Mutating a minibinder against a DUF3303 family protein

The target, a bacterial DUF3303 family protein: MLHMVITRHSPESCPGREGNESVHPCLTSMEEFMKQRGVGIVGRWADPPAHVNYMVLDAPNAHVIQELFMESGLFAYTVTDIRPILSMDEQP

The starting binder, 66 residues long: SSYYSKERLKELFARGLRNIIDAPDFSEERAVEAFARMGRDLNDDMTAEELKALGREVIREVRAEQ

Computed backbone of the complex, before any changes:
């Protein structure tokens, strides 16, 4: 099931900011956990001036995605909105 | 009606904390607030204040492992 995952971070929490190196292990763990659980990445996009990232993930439900953010530690740096979506081009 | 048990929430939070708790930019207050916000989505049997208290307990437990 596809989900639009929108993450917002403050300028102070930006991964690119000097002194915010703690985010990098969280990002690495997130990718590892996605592989382990069979969560597919359809696409990832960044809007750096807005401090927002977009992902389309293929996961069983939104709770699995929330679990990934919690156990990776990313939840402490971002506010995440997860919305189930359907492909308009691949409908049965 | 709770999708995740209290024990499962503690486990998930502890895993995340081990990635971030020793960082110079770690904020206990921010982490506890974020935990409570996400925990309300995953377990609606606990109040926000109960989840914050649980979060502080887990932080103490993870620090004691150090």
């Amino acid at each position: 099931m596809l989900h639009m995952v929108i993450t917002r971070h403050s300028p102070e929490s930006c991964p690119g900011r000097e002194g915010n190196e703690s985010v990098h292990p969280c990002l690495t763990s997130m990718e590892e956990f996605m592989k382990q659980r069979g969560v597919g990445i359809v696409g990832r996009w960044a809007d750096p001036p807005a401090h927002v990232n977009y992902m389309v993930l293929d996961a069983p439900n939104a709770h699995v995605i929330q679990e990934l953010f919690m156990e990776s530690g990313l939840f402490a740096y971002t506010v995440t909105d997860i919305r189930p979506i359907l492909s308009m081009d691949e409908q049965p | 009606s709770s999708y995740y048990s209290k024990e499962r929430l503690k486990e998930l939070f502890a895993r995340g904390l081990r990635n971030i708790i020793d960082a110079p930019d770690f904020s206990e207050e921010r982490a506890v607030e974020a935990f409570a916000r996400m925990g309300r989505d995953l377990n609606d049997d606990m109040t926000a204040e109960e989840l914050k208290a649980l979060g502080r307990e887990v932080i103490r437990e993870v620090r004691a492992e150090q």

The site is mostly helical. The target offers nonpolar surface at M70, F75 and Y77, acidic side chains at E67 and E71, and polar groups at S22, S29, H63 and Q66. The binder meets it with two helices and nearby loops. Nothing here is measured: every structure and every effect on binding is a model's prediction. Each round mutates the best design so far, called the template.

Binder I20, in the first helix, rests against target Y77. Does I to L at position 20 make the binder stickier?

Prediction: No, about equally sticky, so the template stays. Leucine reaches target G73 and A76 as well as Y77, but these similar nonpolar side chains seem to serve equally well.

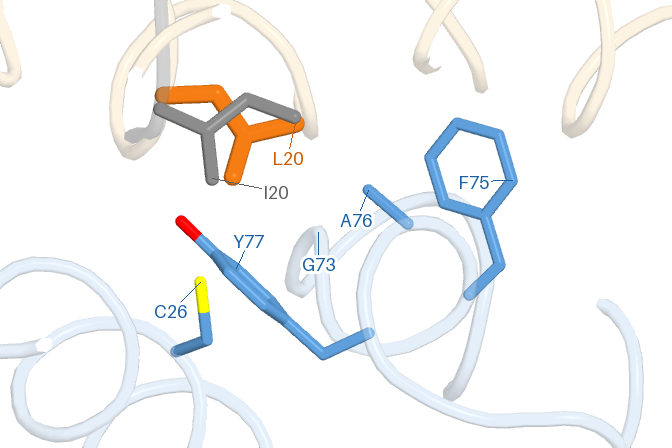
I to L at position 20, with the old side chain gray, the new one orange, and target residues including G73, A76 and Y77 blue. Throughout, dashed lines are the polar contacts of just the one model drawn; some don't hold up in repeat predictions, and the text doesn't count them.

Binder F13, in the first helix, lies against target F75. Is binding better or worse with F to M at position 13?

Prediction: Better, and this becomes the template. Methionine keeps the F75 contact, while binder I20 picks up target G73 and binder R30 meets target A76. A flexible chain in place of a rigid ring may let its neighbours settle closer.

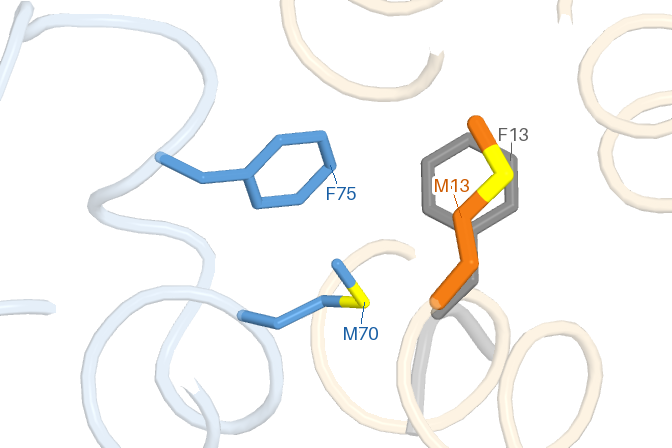
F to M at position 13, beside target M70 and F75.

In the second helix, binder A34 touches target F75, and binder L42 touches target H63 and Q66. Is binding better after A to T at position 34 and L to H at position 42, or not?

Prediction: It is far worse, and both are dropped. T34 hydrogen-bonds to the F75 backbone and H42 to H63 and Q66, while binder D41 loses its bond to Q66. Burying polar groups may cost more than the new bonds repay, though neither mutation is tested alone.

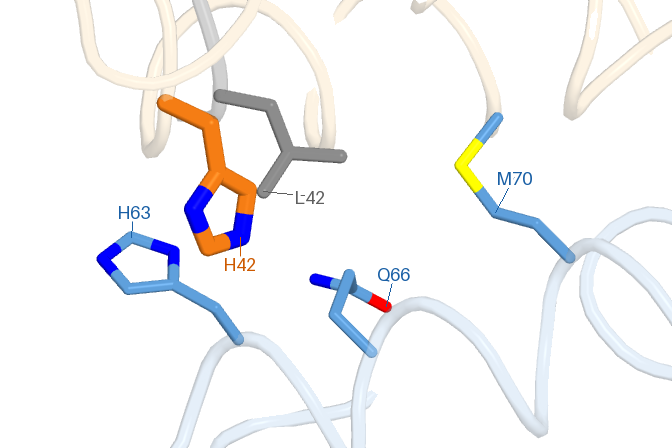
L to H at position 42, with target H63, Q66 and M70.

Binder I20 now contacts target G73 and Y77, and binder A34 contacts target F75. What happens to binding with I to W at position 20 and A to L at position 34?

Prediction: It is greatly impaired, and the template stands. The model cannot place this binder reliably, so there are no contacts to read. Both side chains grow, which makes crowding a plausible guess.

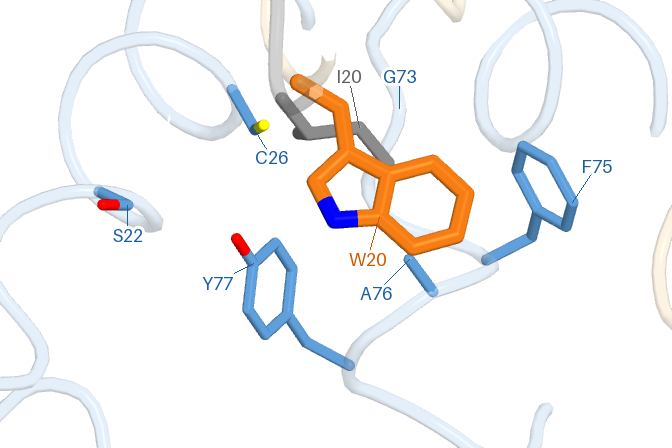
I to W at position 20, near target G73, F75 and Y77.

Binder A23, in a loop, only grazes target S22 and Y77. Is binding gained or reduced with A to V at position 23?

Prediction: Reduced, so alanine stays. Valine makes fuller contact with S22, which does not explain the loss. Its branched side chain may suit the loop's shape less well.

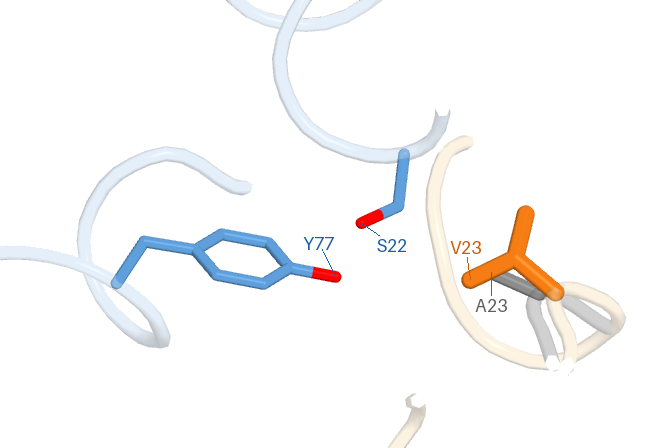
A to V at position 23, with target S22 and Y77.

Binder A31, in the second helix, skims target F75 and A76, while binder L42 sits against target H63 and Q66. Do A to S at position 31 and L to V at position 42 make the binder stickier?

Prediction: No, less sticky, and neither is kept. Serine stays at the fringe, the shorter valine nearly loses H63 and Q66, and binder D41 no longer bonds to Q66. Either lost reach at 42 or added polarity at 31 could be responsible.

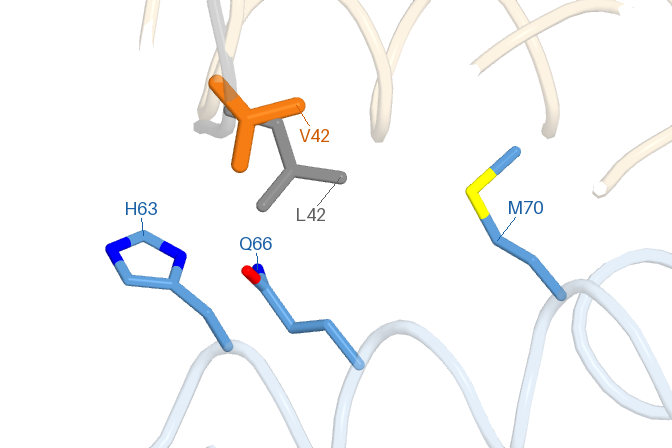
L to V at position 42, near target H63, Q66 and M70.

Binder R15, in the first helix, forms a salt bridge with target E71 but lies near the target's positive R37. Binder L42 still touches target H63 and Q66. Would a variant with R to K at position 15 and L to M at position 42 bind better or worse?

Prediction: Better, and both enter the template. Lysine keeps the salt bridge and adds contact with target F33, though R37 remains close. Methionine holds Q66 and gives up H63. These unbranched chains may fit more easily, but the credit cannot be divided.

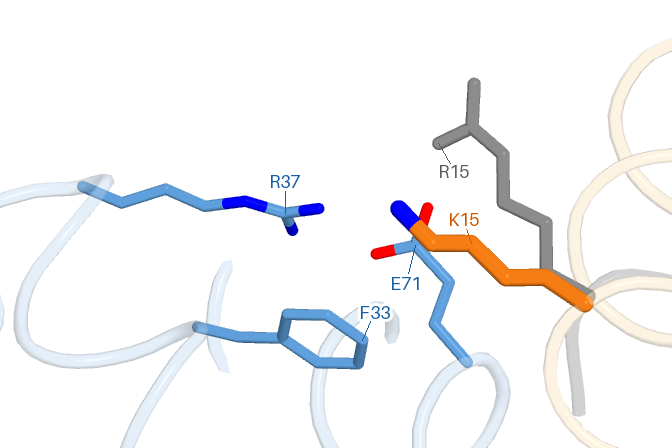
R to K at position 15, with target F33, R37 and E71.

Binder N19, in the first helix, hydrogen-bonds to target S29 and the backbone of target S72. The binder's loop residue D25 bonds to target S22. Is binding better after N to K at position 19 and D to S at position 25?

Prediction: No, about the same, and the template holds. Lysine bonds to S29 and leans on S72, while serine bonds to target Y77. The backbone bond between binder G16 and target E71 disappears, so gains and losses may cancel.

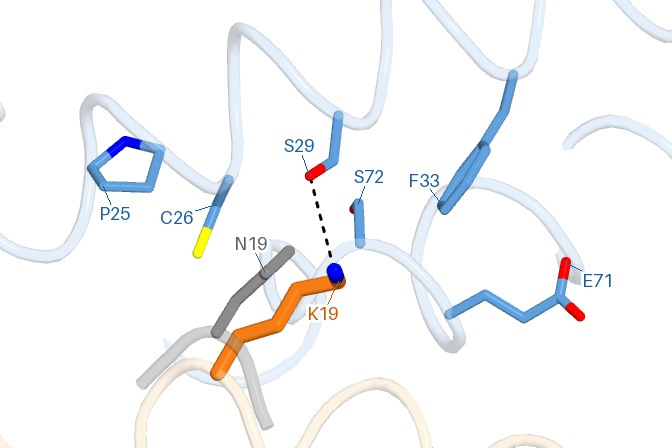
N to K at position 19, near target S29, E71 and S72.

Binder L12, in the first helix, nestles among target E67, M70 and E71. How does binding respond to L to H at position 12?

Prediction: It is impaired, so leucine remains. Histidine touches the same residues and even adds a hydrogen bond to E71. A nonpolar side chain probably better suits M70 and the carbon stems of the glutamates.

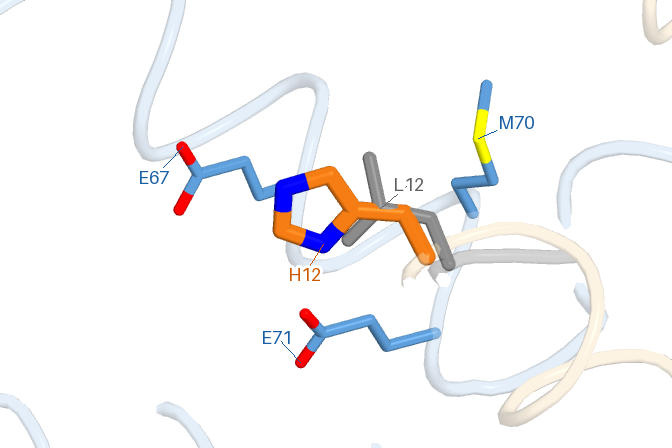
L to H at position 12, among target E67, M70 and E71.

The binder's loop residue Y4 touches and hydrogen-bonds to target H63 and E67, while binder A31 hardly reaches target F75. Is binding gained or reduced with Y to T at position 4 and A to V at position 31?

Prediction: Gained, and both are carried forward. Threonine merely brushes H63, but valine now sits against F75, which binder M13 and M38 cease to touch. Binder D25 gains a bond to target Y77. Valine's nonpolar contact may outweigh the lost tyrosine bonds, although no variant isolates it.

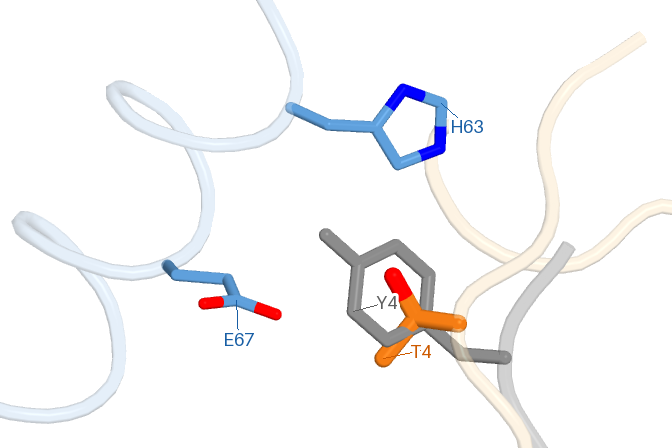
Y to T at position 4, beside target H63 and E67.

In the first helix, binder R8 forms a salt bridge with target E67 close to target R37, and binder L9 touches target M70. Do R to E at position 8 and L to M at position 9 make the binder stickier?

Prediction: No, far less sticky, and both are discarded. Methionine keeps the M70 contact, but glutamate puts a negative charge beside E67, and the binder shifts on the target. Trading attraction for repulsion is a likely contributor.

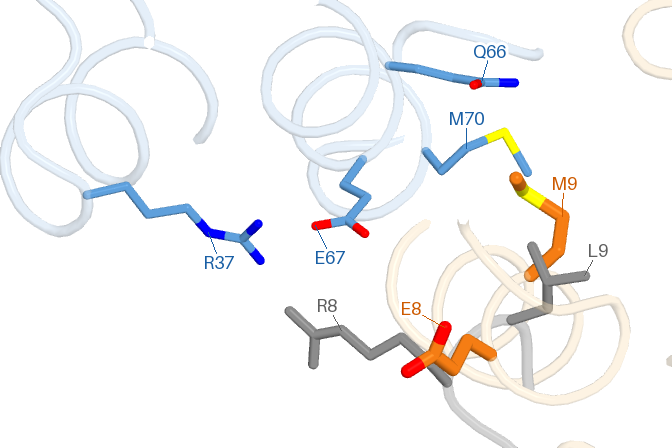
R to E at position 8 and L to M at position 9, with target R37, E67 and M70.

The template's R8 still pairs with target E67. Is binding better or worse with R to K at position 8?

Prediction: Neither, about the same, so arginine stays. Lysine loses the salt bridge and remains near target R37. A long, positive side chain may be enough here even without close pairing.

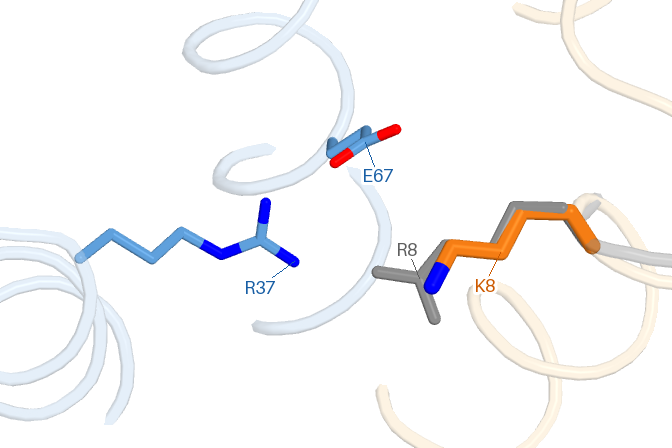
R to K at position 8, with target R37 and E67.

The binder's loop residue S2 touches target H63, and binder A34 touches target F75. Is binding better after S to R at position 2 and A to E at position 34, or not?

Prediction: It is essentially unchanged, and neither is adopted. Arginine keeps the H63 contact and adds a backbone hydrogen bond, while glutamate touches F75 and target A76. Position 34 apparently can accept a larger, charged residue, at least in this pairing.

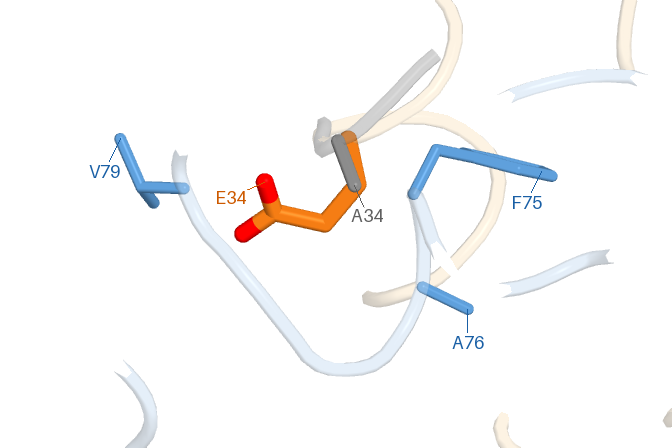
A to E at position 34, near target F75, A76 and V79.

Binder N19 touches target P25 and bonds to target S29 and S72, while binder G39, in the second helix, scarcely meets target M70. What is the effect of N to F at position 19 and G to F at position 39?

Prediction: Severely impaired binding, so the template stands. F19 lies against target S29, F33 and S72 without the old hydrogen bonds, and F39 presses on M70. Binder D25 loses target Y77, and binder M42 loses target E67. Either ring may be too bulky for its place.

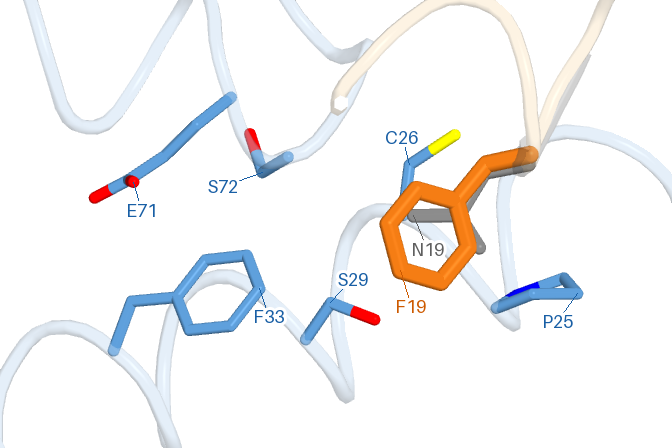
N to F at position 19, among target P25, S29, F33 and S72.

The template's N19 retains its contacts with target P25, S29 and S72. Is binding gained or reduced with N to S at position 19?

Prediction: Neither, it is about level, and asparagine stays. Serine makes only glancing contact with those residues and target C26. The asparagine's hydrogen bonds therefore seem dispensable, and their loss alone is unlikely to explain the previous round.

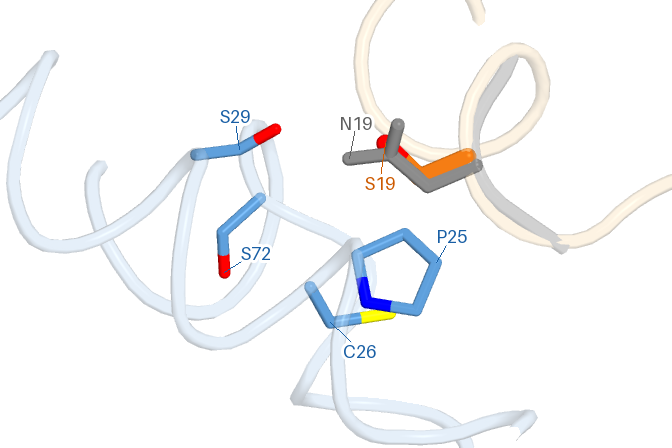
N to S at position 19, with target P25, C26, S29 and S72.

Binder S2 contacts target H63, and binder M38, in the second helix, rests on target F69 and M70. Do S to N at position 2 and M to L at position 38 make the binder stickier?

Prediction: No, about equally sticky, and the template is kept. Asparagine largely lets go of H63, while leucine holds F69 and M70 and adds target Q66. Either nonpolar residue seems able to cover this patch.

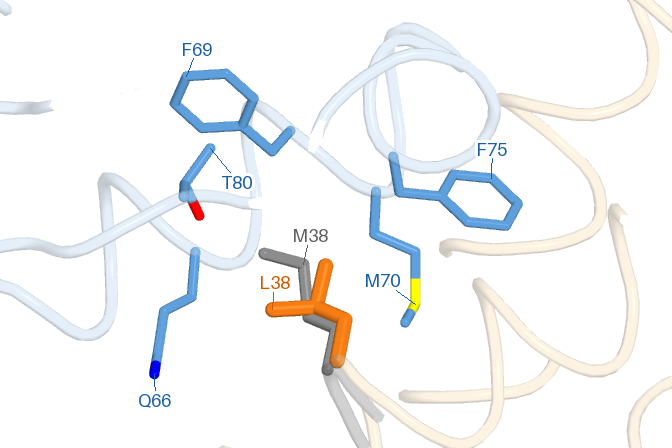
M to L at position 38, near target Q66, F69 and M70.

Binder R8 bridges to target E67, with target R37 nearby. Does the binder do better or worse with R to S at position 8?

Prediction: Far worse, and the mutation is dropped. Serine finds no lasting contact with the target. The binder moves, its D25 losing target S22 and Y77 and its V31 losing target F75. Since lysine is tolerated and the glutamate variant also shifts, a long, positive side chain here probably helps hold the binder in place.

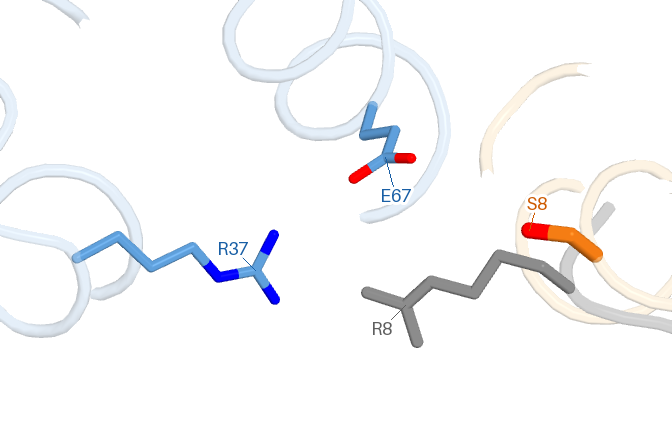
R to S at position 8, with target R37 and E67.

The best design carries Y to T at position 4, F to M at position 13, R to K at position 15, A to V at position 31 and L to M at position 42. It is predicted to bind far better than the start, and its interface is modelled with confidence.

Its sequence: SSYTSKERLKELMAKGLRNIIDAPDFSEERVVEAFARMGRDMNDDMTAEELKALGREVIREVRAEQ

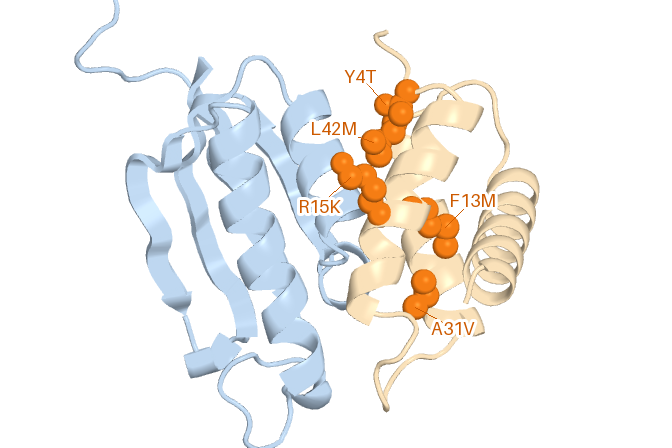
The whole final complex, with the target pale blue, the binder pale orange, and side chains that differ from the start as orange spheres.

On the binder's first helix, the predictions favor long, positive side chains facing the target's acids: arginine or lysine at 8 near target E67, and lysine at 15 against target E71. Between them, they prefer nonpolar leucine to histidine at 12, against target M70. Methionine is favored over phenylalanine at 13, and isoleucine or leucine serves at 20, beside target Y77.

On the second helix, they favor a nonpolar face: binder V31, A34 and F35 around target F75, methionine or leucine at 38 over target F69 and M70, and methionine at 42 along target Q66 and E67. The choices at 15, 31, 38 and 42 rest on paired mutations and are less certain.

The predictions argue against a short or acidic residue at 8 and valine at 23. More tentatively, they disfavor large rings at 19, 20 or 39, threonine or leucine at 34, and histidine or valine at 42. Overall, they favor well-placed positive charge and snug nonpolar contact over extra hydrogen bonds.